# Tuning a nanobody against QueD

Target, the queuosine biosynthesis protein QueD: MKLGLTTEFDAAHSLPGYQGKCACMHGHTYQVEMVVEGEVGEDGFVIDFYQLKKIIGATLQELDHSCLNDTLPNPTAESIALWIAERLKKEMETTSIKLYSLKLWEGKNKWVLID

Starting nanobody, numbered sequentially rather than by an antibody scheme: EVQLVESGGGLVQPGGSLRLSCAASGRAISEFVMAWYRQAPGKGRELVAGILRSGRTLYADSVKGRFTISRDNAKNTLYLQMNSLRPEDTAVYYCVAGSAIYTSDSPEIRLVNAYWGQGTLVTVSS

Predicted structure:
């Protein structure tokens, strides 16, 4: 069974070597759509949504209200999405669920999907 | 961990056919985007064909209409049917399991966190 959760964080970045509007420091709201998969337990849950929120919240806390360049050398939407997915996979190693997919939105119309 | 073992390579004449197999163990191939890559002598590795977890397939332009990727989840096996083979198809073919990354700005699919098989040689020669 699959469960989905959408959340947001705000961060700033600059893209060294990029040409155009993104060459300077910019702030963005990022939307994160996380889909996880697991089996329904004897209690009728795959995982408690509160626990799921804690998992994603712990990962995004490191990025929220920060300069992404301090965490990533070249914080493209792709590298941000990969970083989030890897951290979520680590957080889930001790759980009954697996990361199924991750979608990261930068603004309204740019997205990266890891499937 | 997943382990991938390719088979079915060999020597074939131009215009001939081969079917490659990739047996997976450790984890189910349904968990991954599966792909075939090839490396010709003196060249880099290139994507030949991929199959997404949804079952959607993609092909390099050079093999469209000639090659068919498929999978059998029950046998945990990936296949590549290669028809109308040409000398330029000569390469080591690799089975690859990973995750796909794609963006709204580019339809190009790239595999990340990939596991690779040892490769199987295909030689197309008279």
């Amino acid at each position: 069974m699959k469960l989905g959760l959408t959340t947001e964080f705000d961060a700033a970045h600059s893209l060294p070597g990029y040409q155009g509007k993104c060459a300077c420091m910019h702030g963005h709201t990022y939307q994160v759509e996380m889909v996880v998969e697991g089996e329904v337990g004897e209690d009728g849950f795959v995982i408690d949504f509160y626990q799921l929120k804690k998992i994603i919240g712990a990962t995004l806390q490191e990025l929220d209200h920060s300069c992404l360049n301090d965490t990533l050398p070249n914080p493209t939407a792709e590298s941000i999405a990969l970083w989030i997915a890897e951290r979520l996979k680590k957080e889930m190693e001790t759980t009954s669920i697996k990361l199924y997919s991750l979608k990261l939105w930068e603004g309204k119309n740019k997205w990266v999907l890891i499937d | 961990e997943v382990q991938l073992v390719e088979s079915g390579g060999g020597l074939v004449q131009p215009g001939g056919s081969l079917r490659l197999s990739c047996a997976a163990s450790g984890r189910a191939i349904s968990e991954f985007v599966m792909a075939w890559y090839r490396q010709a002598p003196g060249k880099g590795r290139e994507l030949v064909a991929g199959i997404l977890r949804s079952g959607r397939t993609l092909y390099a332009d050079s093999v469209k209409g000639r090659f068919t990727i498929s999978r059998d989840n029950a046998k945990n096996t990936l296949y590549l049917q290669m028809n109308s083979l040409r000398p330029e198809d000569t390469a080591v073919y690799y089975c690859v399991a990973g995750s796909a990354i794609y963006t709204s700005d580019s339809p190009e699919i790239r595999l990340v966190n990939a596991y690779w098989g040892q490769g199987t040689l295909v030689t197309v020669s008279s």

All structures and binding effects here were computed rather than measured, and they could be mistaken.

## Round 1

The mutations Y102I and V112I both lay in the binder's CDR3 loop. Y102 had rested against target L113 and shared a backbone hydrogen bond with it, while binder V112 had contacted target L82.

The pair was expected to improve binding and became the working design. I102 kept both interactions and added target W111, whereas I112 only grazed L82. Binder E31 lost its salt bridge to target K98, and binder I101 lost some packing. The new contact with the tryptophan may have outweighed these losses.

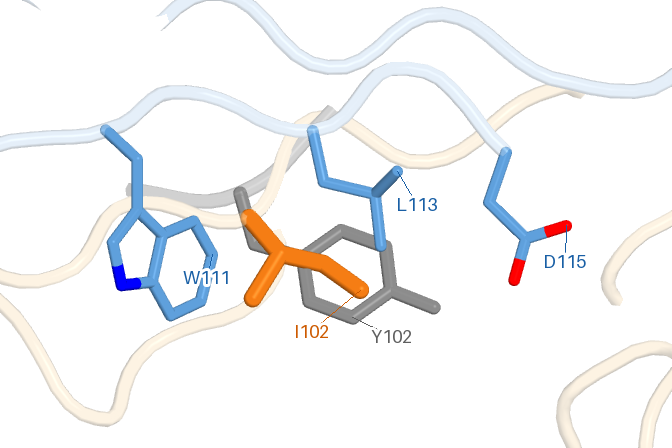
Y102I beside target W111, L113 and D115, with the old side chain gray, the new one orange and target residues blue. The close-ups each come from a single predicted structure, whose polar contacts are dashed; the text goes by what most predictions agree on, which may be fewer bonds.

## Round 2

I102D, T103S and S104G changed a CDR3 stretch that had lain against target E78 and K110 through L113, hydrogen-bonding to the backbone of W111 and L113.

My guess from the modelling was that they weakened binding greatly. No reliable binding position emerged. Placing a charge against hydrophobic side chains, or loosening the backbone with glycine, could have disrupted the pairing.

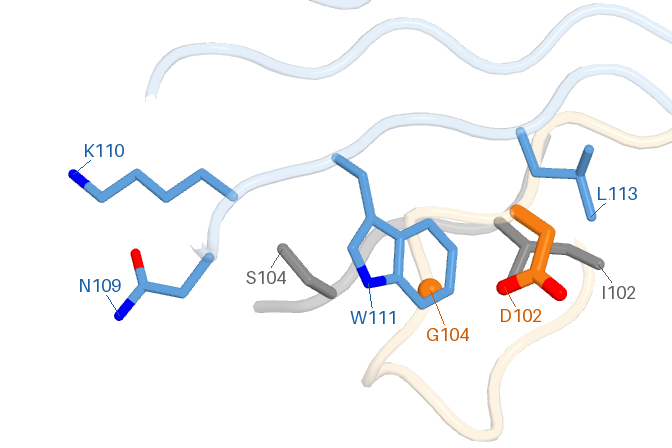
I102D and S104G, overlaid on the earlier pose, near target K110, W111 and L113.

## Round 3

I101V, I102D and R110F came together. Binder I101 had contacted target helix residues E78 and L82, I102 had covered target W111 and L113, and R110 had formed a salt bridge with E78.

The predicted advantage went to the working design by a wide margin. The variant could not be placed with confidence. Aspartate at 102 was again a suspect, though it was never tested alone.

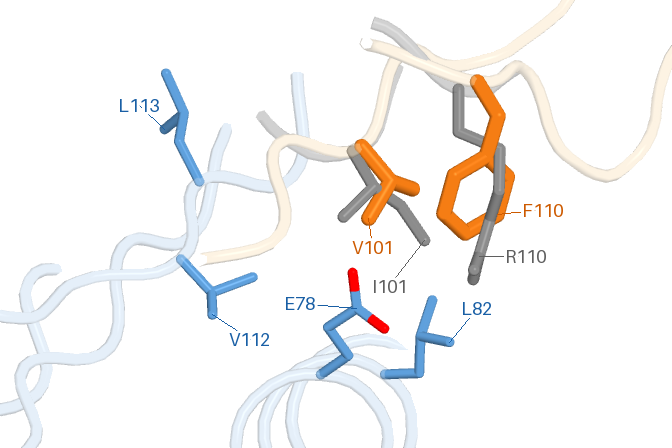
I101V and R110F, overlaid on the earlier pose, near target E78, L82 and V112.

## Round 4

A100Y, T103E and S104N altered CDR3. The backbones of A100 and S104 had paired with target D115 and W111 respectively, and T103 had touched target E78 and V112.

These mutations were expected to weaken binding sharply. The complex's geometry was uncertain, but repulsion between the new glutamate and target E78 was one plausible cause.

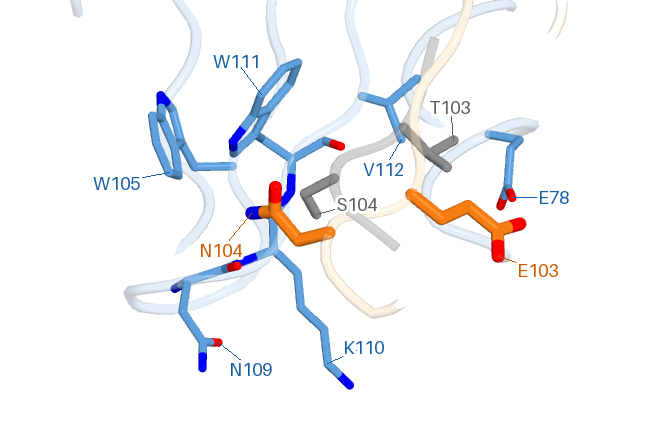
S104N and T103E near target E78, K110, W111 and V112.

## Round 5

This round combined I102Y, T103S, I109V and R110L. I102 and T103 had lined the target's W111 to L113 strand, R110 had paired with target E78, and I109 had no lasting partner.

My reading of the prediction was that binding weakened. No dependable pose was found. Tyrosine at 102 had fitted in the starting design, so losing the arginine's charge seemed a likelier culprit.

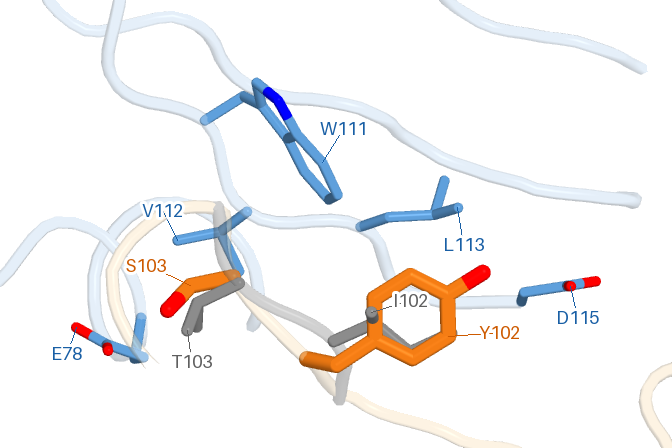
I102Y and T103S near target E78, W111, V112 and L113.

## Round 6

L52H in CDR2 accompanied S99K, I101L and T103E in CDR3. L52 and S99 had brushed target D115, while I101 and T103 had both leaned on target E78.

The computed comparison strongly favored the working design. The variant's placement was unresolved. As in round 4, a glutamate beside E78 may have contributed.

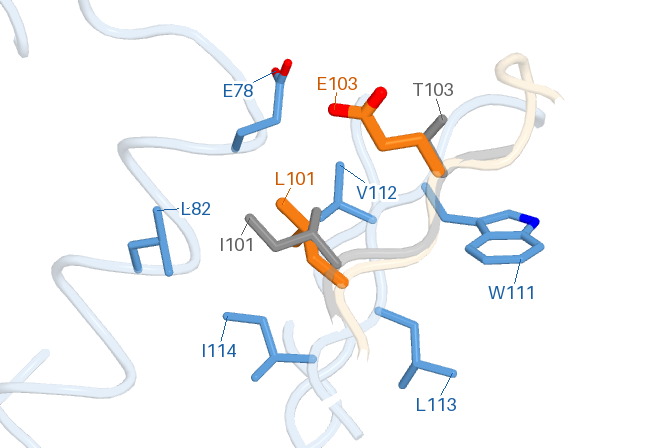
I101L and T103E near target E78, L82, V112 and I114.

## Round 7

R53K and L58N changed CDR2. R53 had lain against target Y100 and D115, hydrogen-bonding to the former's backbone and forming a salt bridge with the latter. L58 had made no steady contact.

The pair was expected to improve binding and was carried forward. K53 reproduced the arginine's interactions, N58 remained unengaged, and binder I101 regained target I114. Either positive side chain apparently suited this spot, and the contacts did not clearly explain the gain.

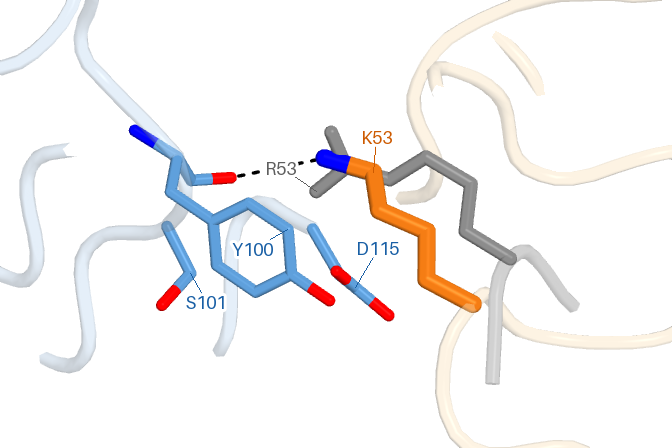
R53K beside target Y100, S101 and D115.

## Round 8

Next came T103S, E108Q and L111M in CDR3. T103 by now only skimmed target W111 and V112, and the other two had no regular partners.

My guess from the model was that binding strengthened, and all three joined the working design. Their contacts were unchanged, and binder I101 lost target I114, leaving no evident reason for the improvement.

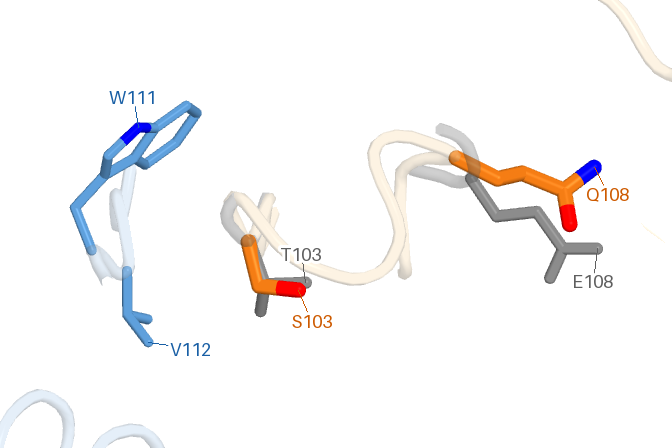
T103S and E108Q with target W111 and V112.

## Round 9

A100I and I101M changed neighbors in CDR3. A100 had bonded to target D115 through its backbone, and I101 had sat against target E78 and L82.

The working design held a large predicted advantage. I100 added packing against D115, and M101 also reached target V112 and I114. However, binder R110 lost its salt bridge, and binder V33 and I102 lost packing against target D115 and L113. The new side chains may have gained their contacts by displacing more useful ones.

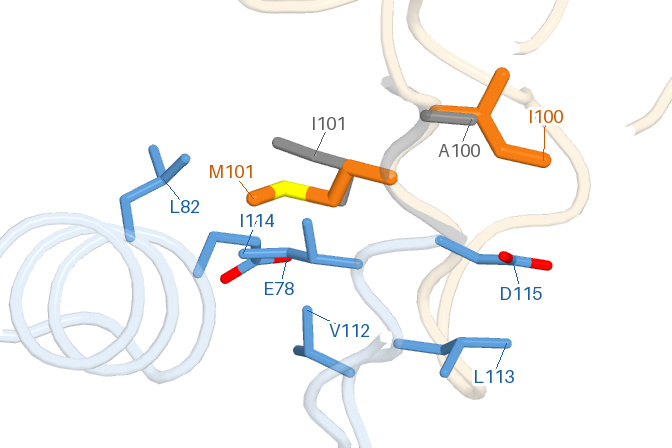
I101M and A100I among target E78, L82, V112, I114 and D115.

## Round 10

L52T and S54R in CDR2 were combined with I102V. L52 and S54 had lightly touched target D115 and Y100 respectively, while I102 had spanned target W111 and L113.

The set was expected to weaken binding. V102 held L113 but lost W111, although its binder neighbors gained packing. T52 and R54 made only glancing contacts. Valine was perhaps too short to cover both target side chains.

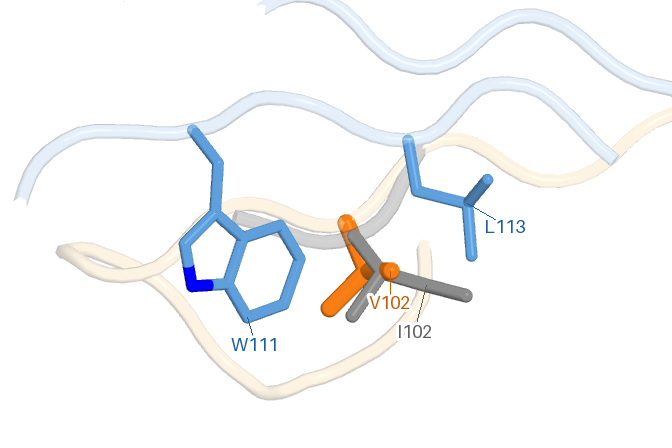
I102V beside target W111 and L113.

## Round 11

S104G was paired with I112V. S104 had nestled against target W111, bonding to its backbone through both main chain and hydroxyl. I112 had grazed target L82 and I114.

I took the prediction to mean much weaker binding. G104 retained only the main-chain bond, and binder V112 no longer reached I114. The missing hydroxyl and added flexibility probably mattered, though the smaller residue at 112 could have shared the blame.

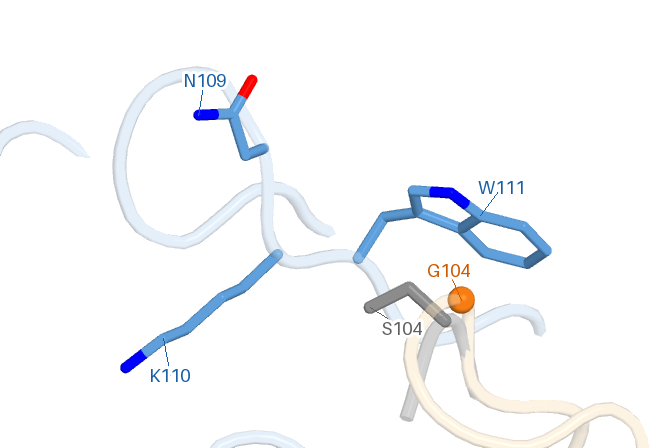
S104G beside target N109, K110 and W111.

## Round 12

K53R and S103T restored two starting residues. K53 had engaged target Y100 and D115, and S103 had skimmed target W111 and V112.

Against the working design, the computed result was about a tie, and neither mutation was kept. R53 matched the lysine's contacts, T103 settled against target V112, and binder S104 gained target K110. Both swaps seemed nearly neutral, suggesting that their companions in rounds 7 and 8 may have mattered.

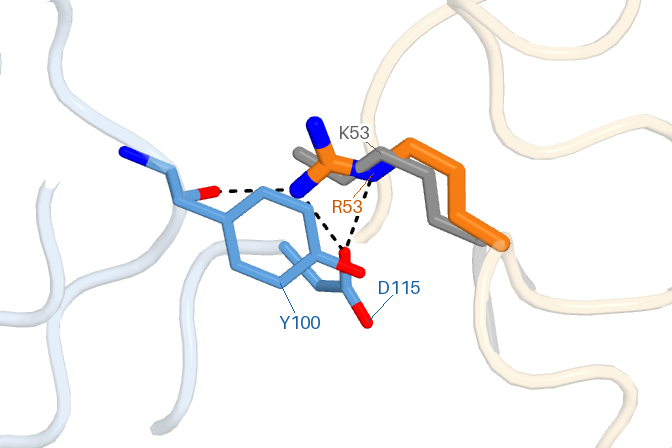
K53R beside target Y100 and D115.

## Round 13

S103I and S104H enlarged two CDR3 serines. The first had only brushed the target strand, while the second had hydrogen-bonded to target W111.

The pair was expected to weaken binding. I103 met target E78, while binder I101 traded that contact for target I114. H104 lay against target K110 and W111 but lacked the serine's side-chain bond. Extra bulk apparently did not replace a well-placed hydroxyl.

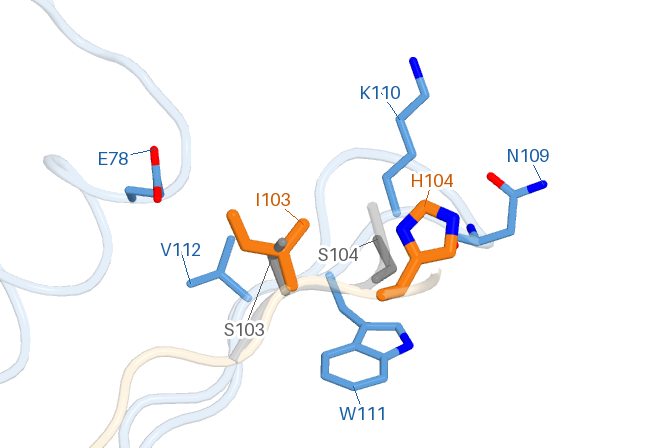
S104H and S103I near target E78, K110, W111 and V112.

## Round 14

V33T in CDR1 came with I101H. V33 had rested on target D115, and I101 on target E78 and L82.

My guess from the calculation was that binding weakened substantially. T33 hardly reached D115, H101 exchanged L82 for target V112 and I114, and binder R110 lost its salt bridge. A polar ring probably suited this largely hydrophobic patch poorly.

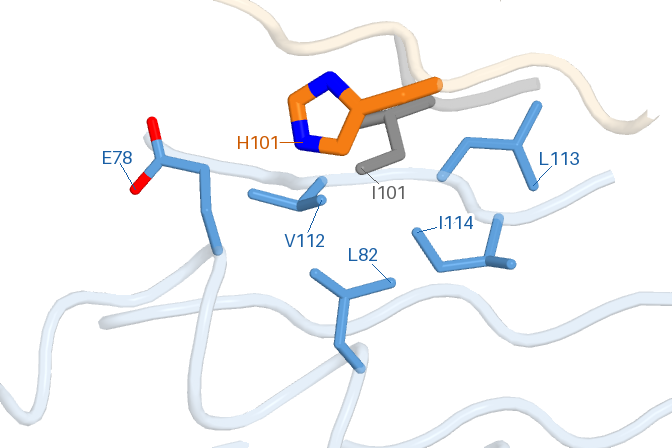
I101H among target E78, L82, V112 and I114.

## Round 15

R56T in CDR2 joined A100M, S106N and I112F in CDR3. R56 and S106 had lacked steady contacts, A100 had offered only its backbone to target D115, and I112 had just reached target L82 and I114.

The predicted advantage went to the variant, which became the working design. M100 kept the backbone bond and lay across target L113 and D115, while F112 pressed against L82 and I114. N106 grazed target E78, T56 remained unengaged, and binder L52 and I101 gained packing.

Fuller hydrophobic coverage was the likely benefit, although no mutation was isolated. Flexible methionine may have fitted more easily than the branched isoleucine of round 9.

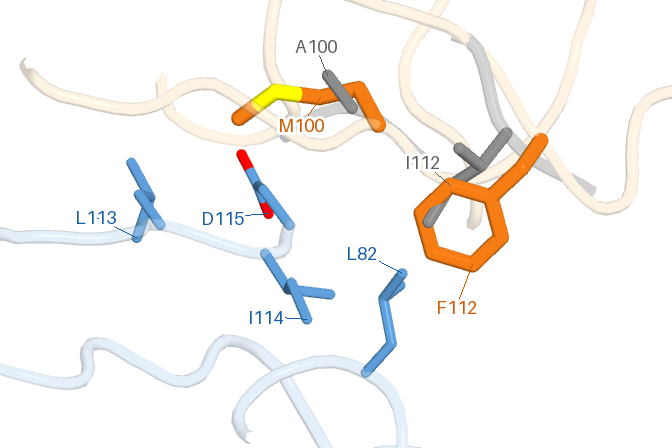
A100M and I112F beside target L82, L113, I114 and D115.

## Round 16

S99Y, M100K and S104W changed CDR3. S99 had brushed target D115, M100 had covered target L113 and D115, and S104 had bonded to target W111.

The trio was expected to weaken binding severely. No trustworthy pose emerged, so the cause was unclear, but tryptophan at 104 removed the hydroxyl and may have crowded the strand.

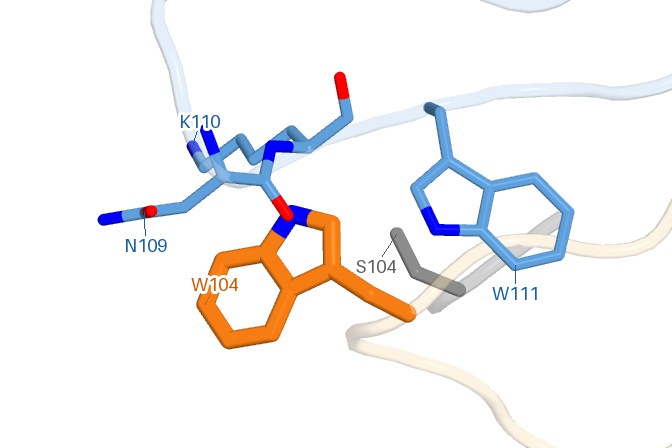
S104W near target N109, K110 and W111.

## Round 17

E31D in CDR1 was combined with R110H in CDR3. E31 had made marginal contact with target K98, and R110 had formed the salt bridge with target E78.

My reading of the model was that binding weakened. D31 stayed marginal and H110 had no stable partner, although binder K53 gained a backbone hydrogen bond to target D115. Histidine, shorter and mostly neutral, probably could not stand in for arginine.

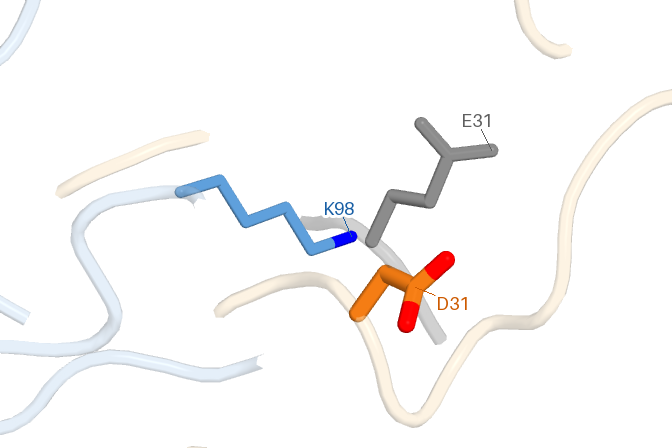
E31D beside target K98.

## What QueD wants from a binder

The round 15 design was best overall. It was predicted to bind far better than the starting nanobody, with moderate confidence in its interface. It carried R53K, R56T, L58N, A100M, Y102I, T103S, S106N, E108Q, L111M and V112F.

Its sequence: EVQLVESGGGLVQPGGSLRLSCAASGRAISEFVMAWYRQAPGKGRELVAGILKSGTTNYADSVKGRFTISRDNAKNTLYLQMNSLRPEDTAVYYCVAGSMIISSDNPQIRMFNAYWGQGTLVTVSS

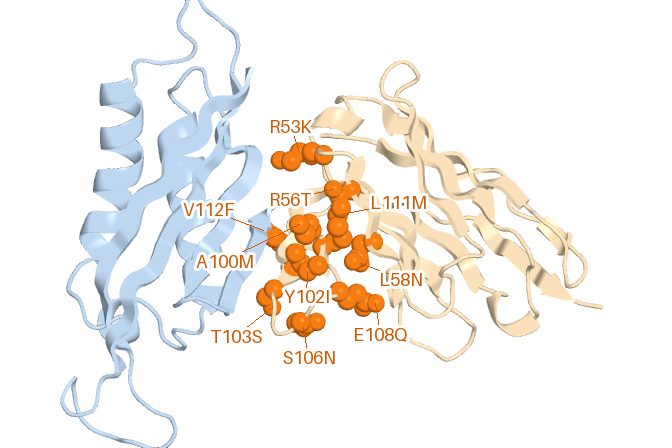
The whole final complex, with the target pale blue, the binder pale orange and side chains that differ from the start as orange spheres.

The predictions favored a CDR3 whose backbone at positions 100, 102 and 104 paired with target D115, L113 and W111. Hydrophobic side chains flanked that pairing: binder M100 and I102 covered target L113 and W111, while binder I101 and F112 covered target L82 and I114. Serine was preferred at binder position 104, and serine or threonine at 103.

Complementary charges completed the modelled interface, with lysine or arginine at binder position 53 facing target D115, binder R110 facing target E78, and binder D105 facing target K110.

The predictions disfavored variants with acidic residues at binder positions 102 or 103, or with replacements for binder I101, S104 or R110. Because every round combined mutations, these preferences remained inferences.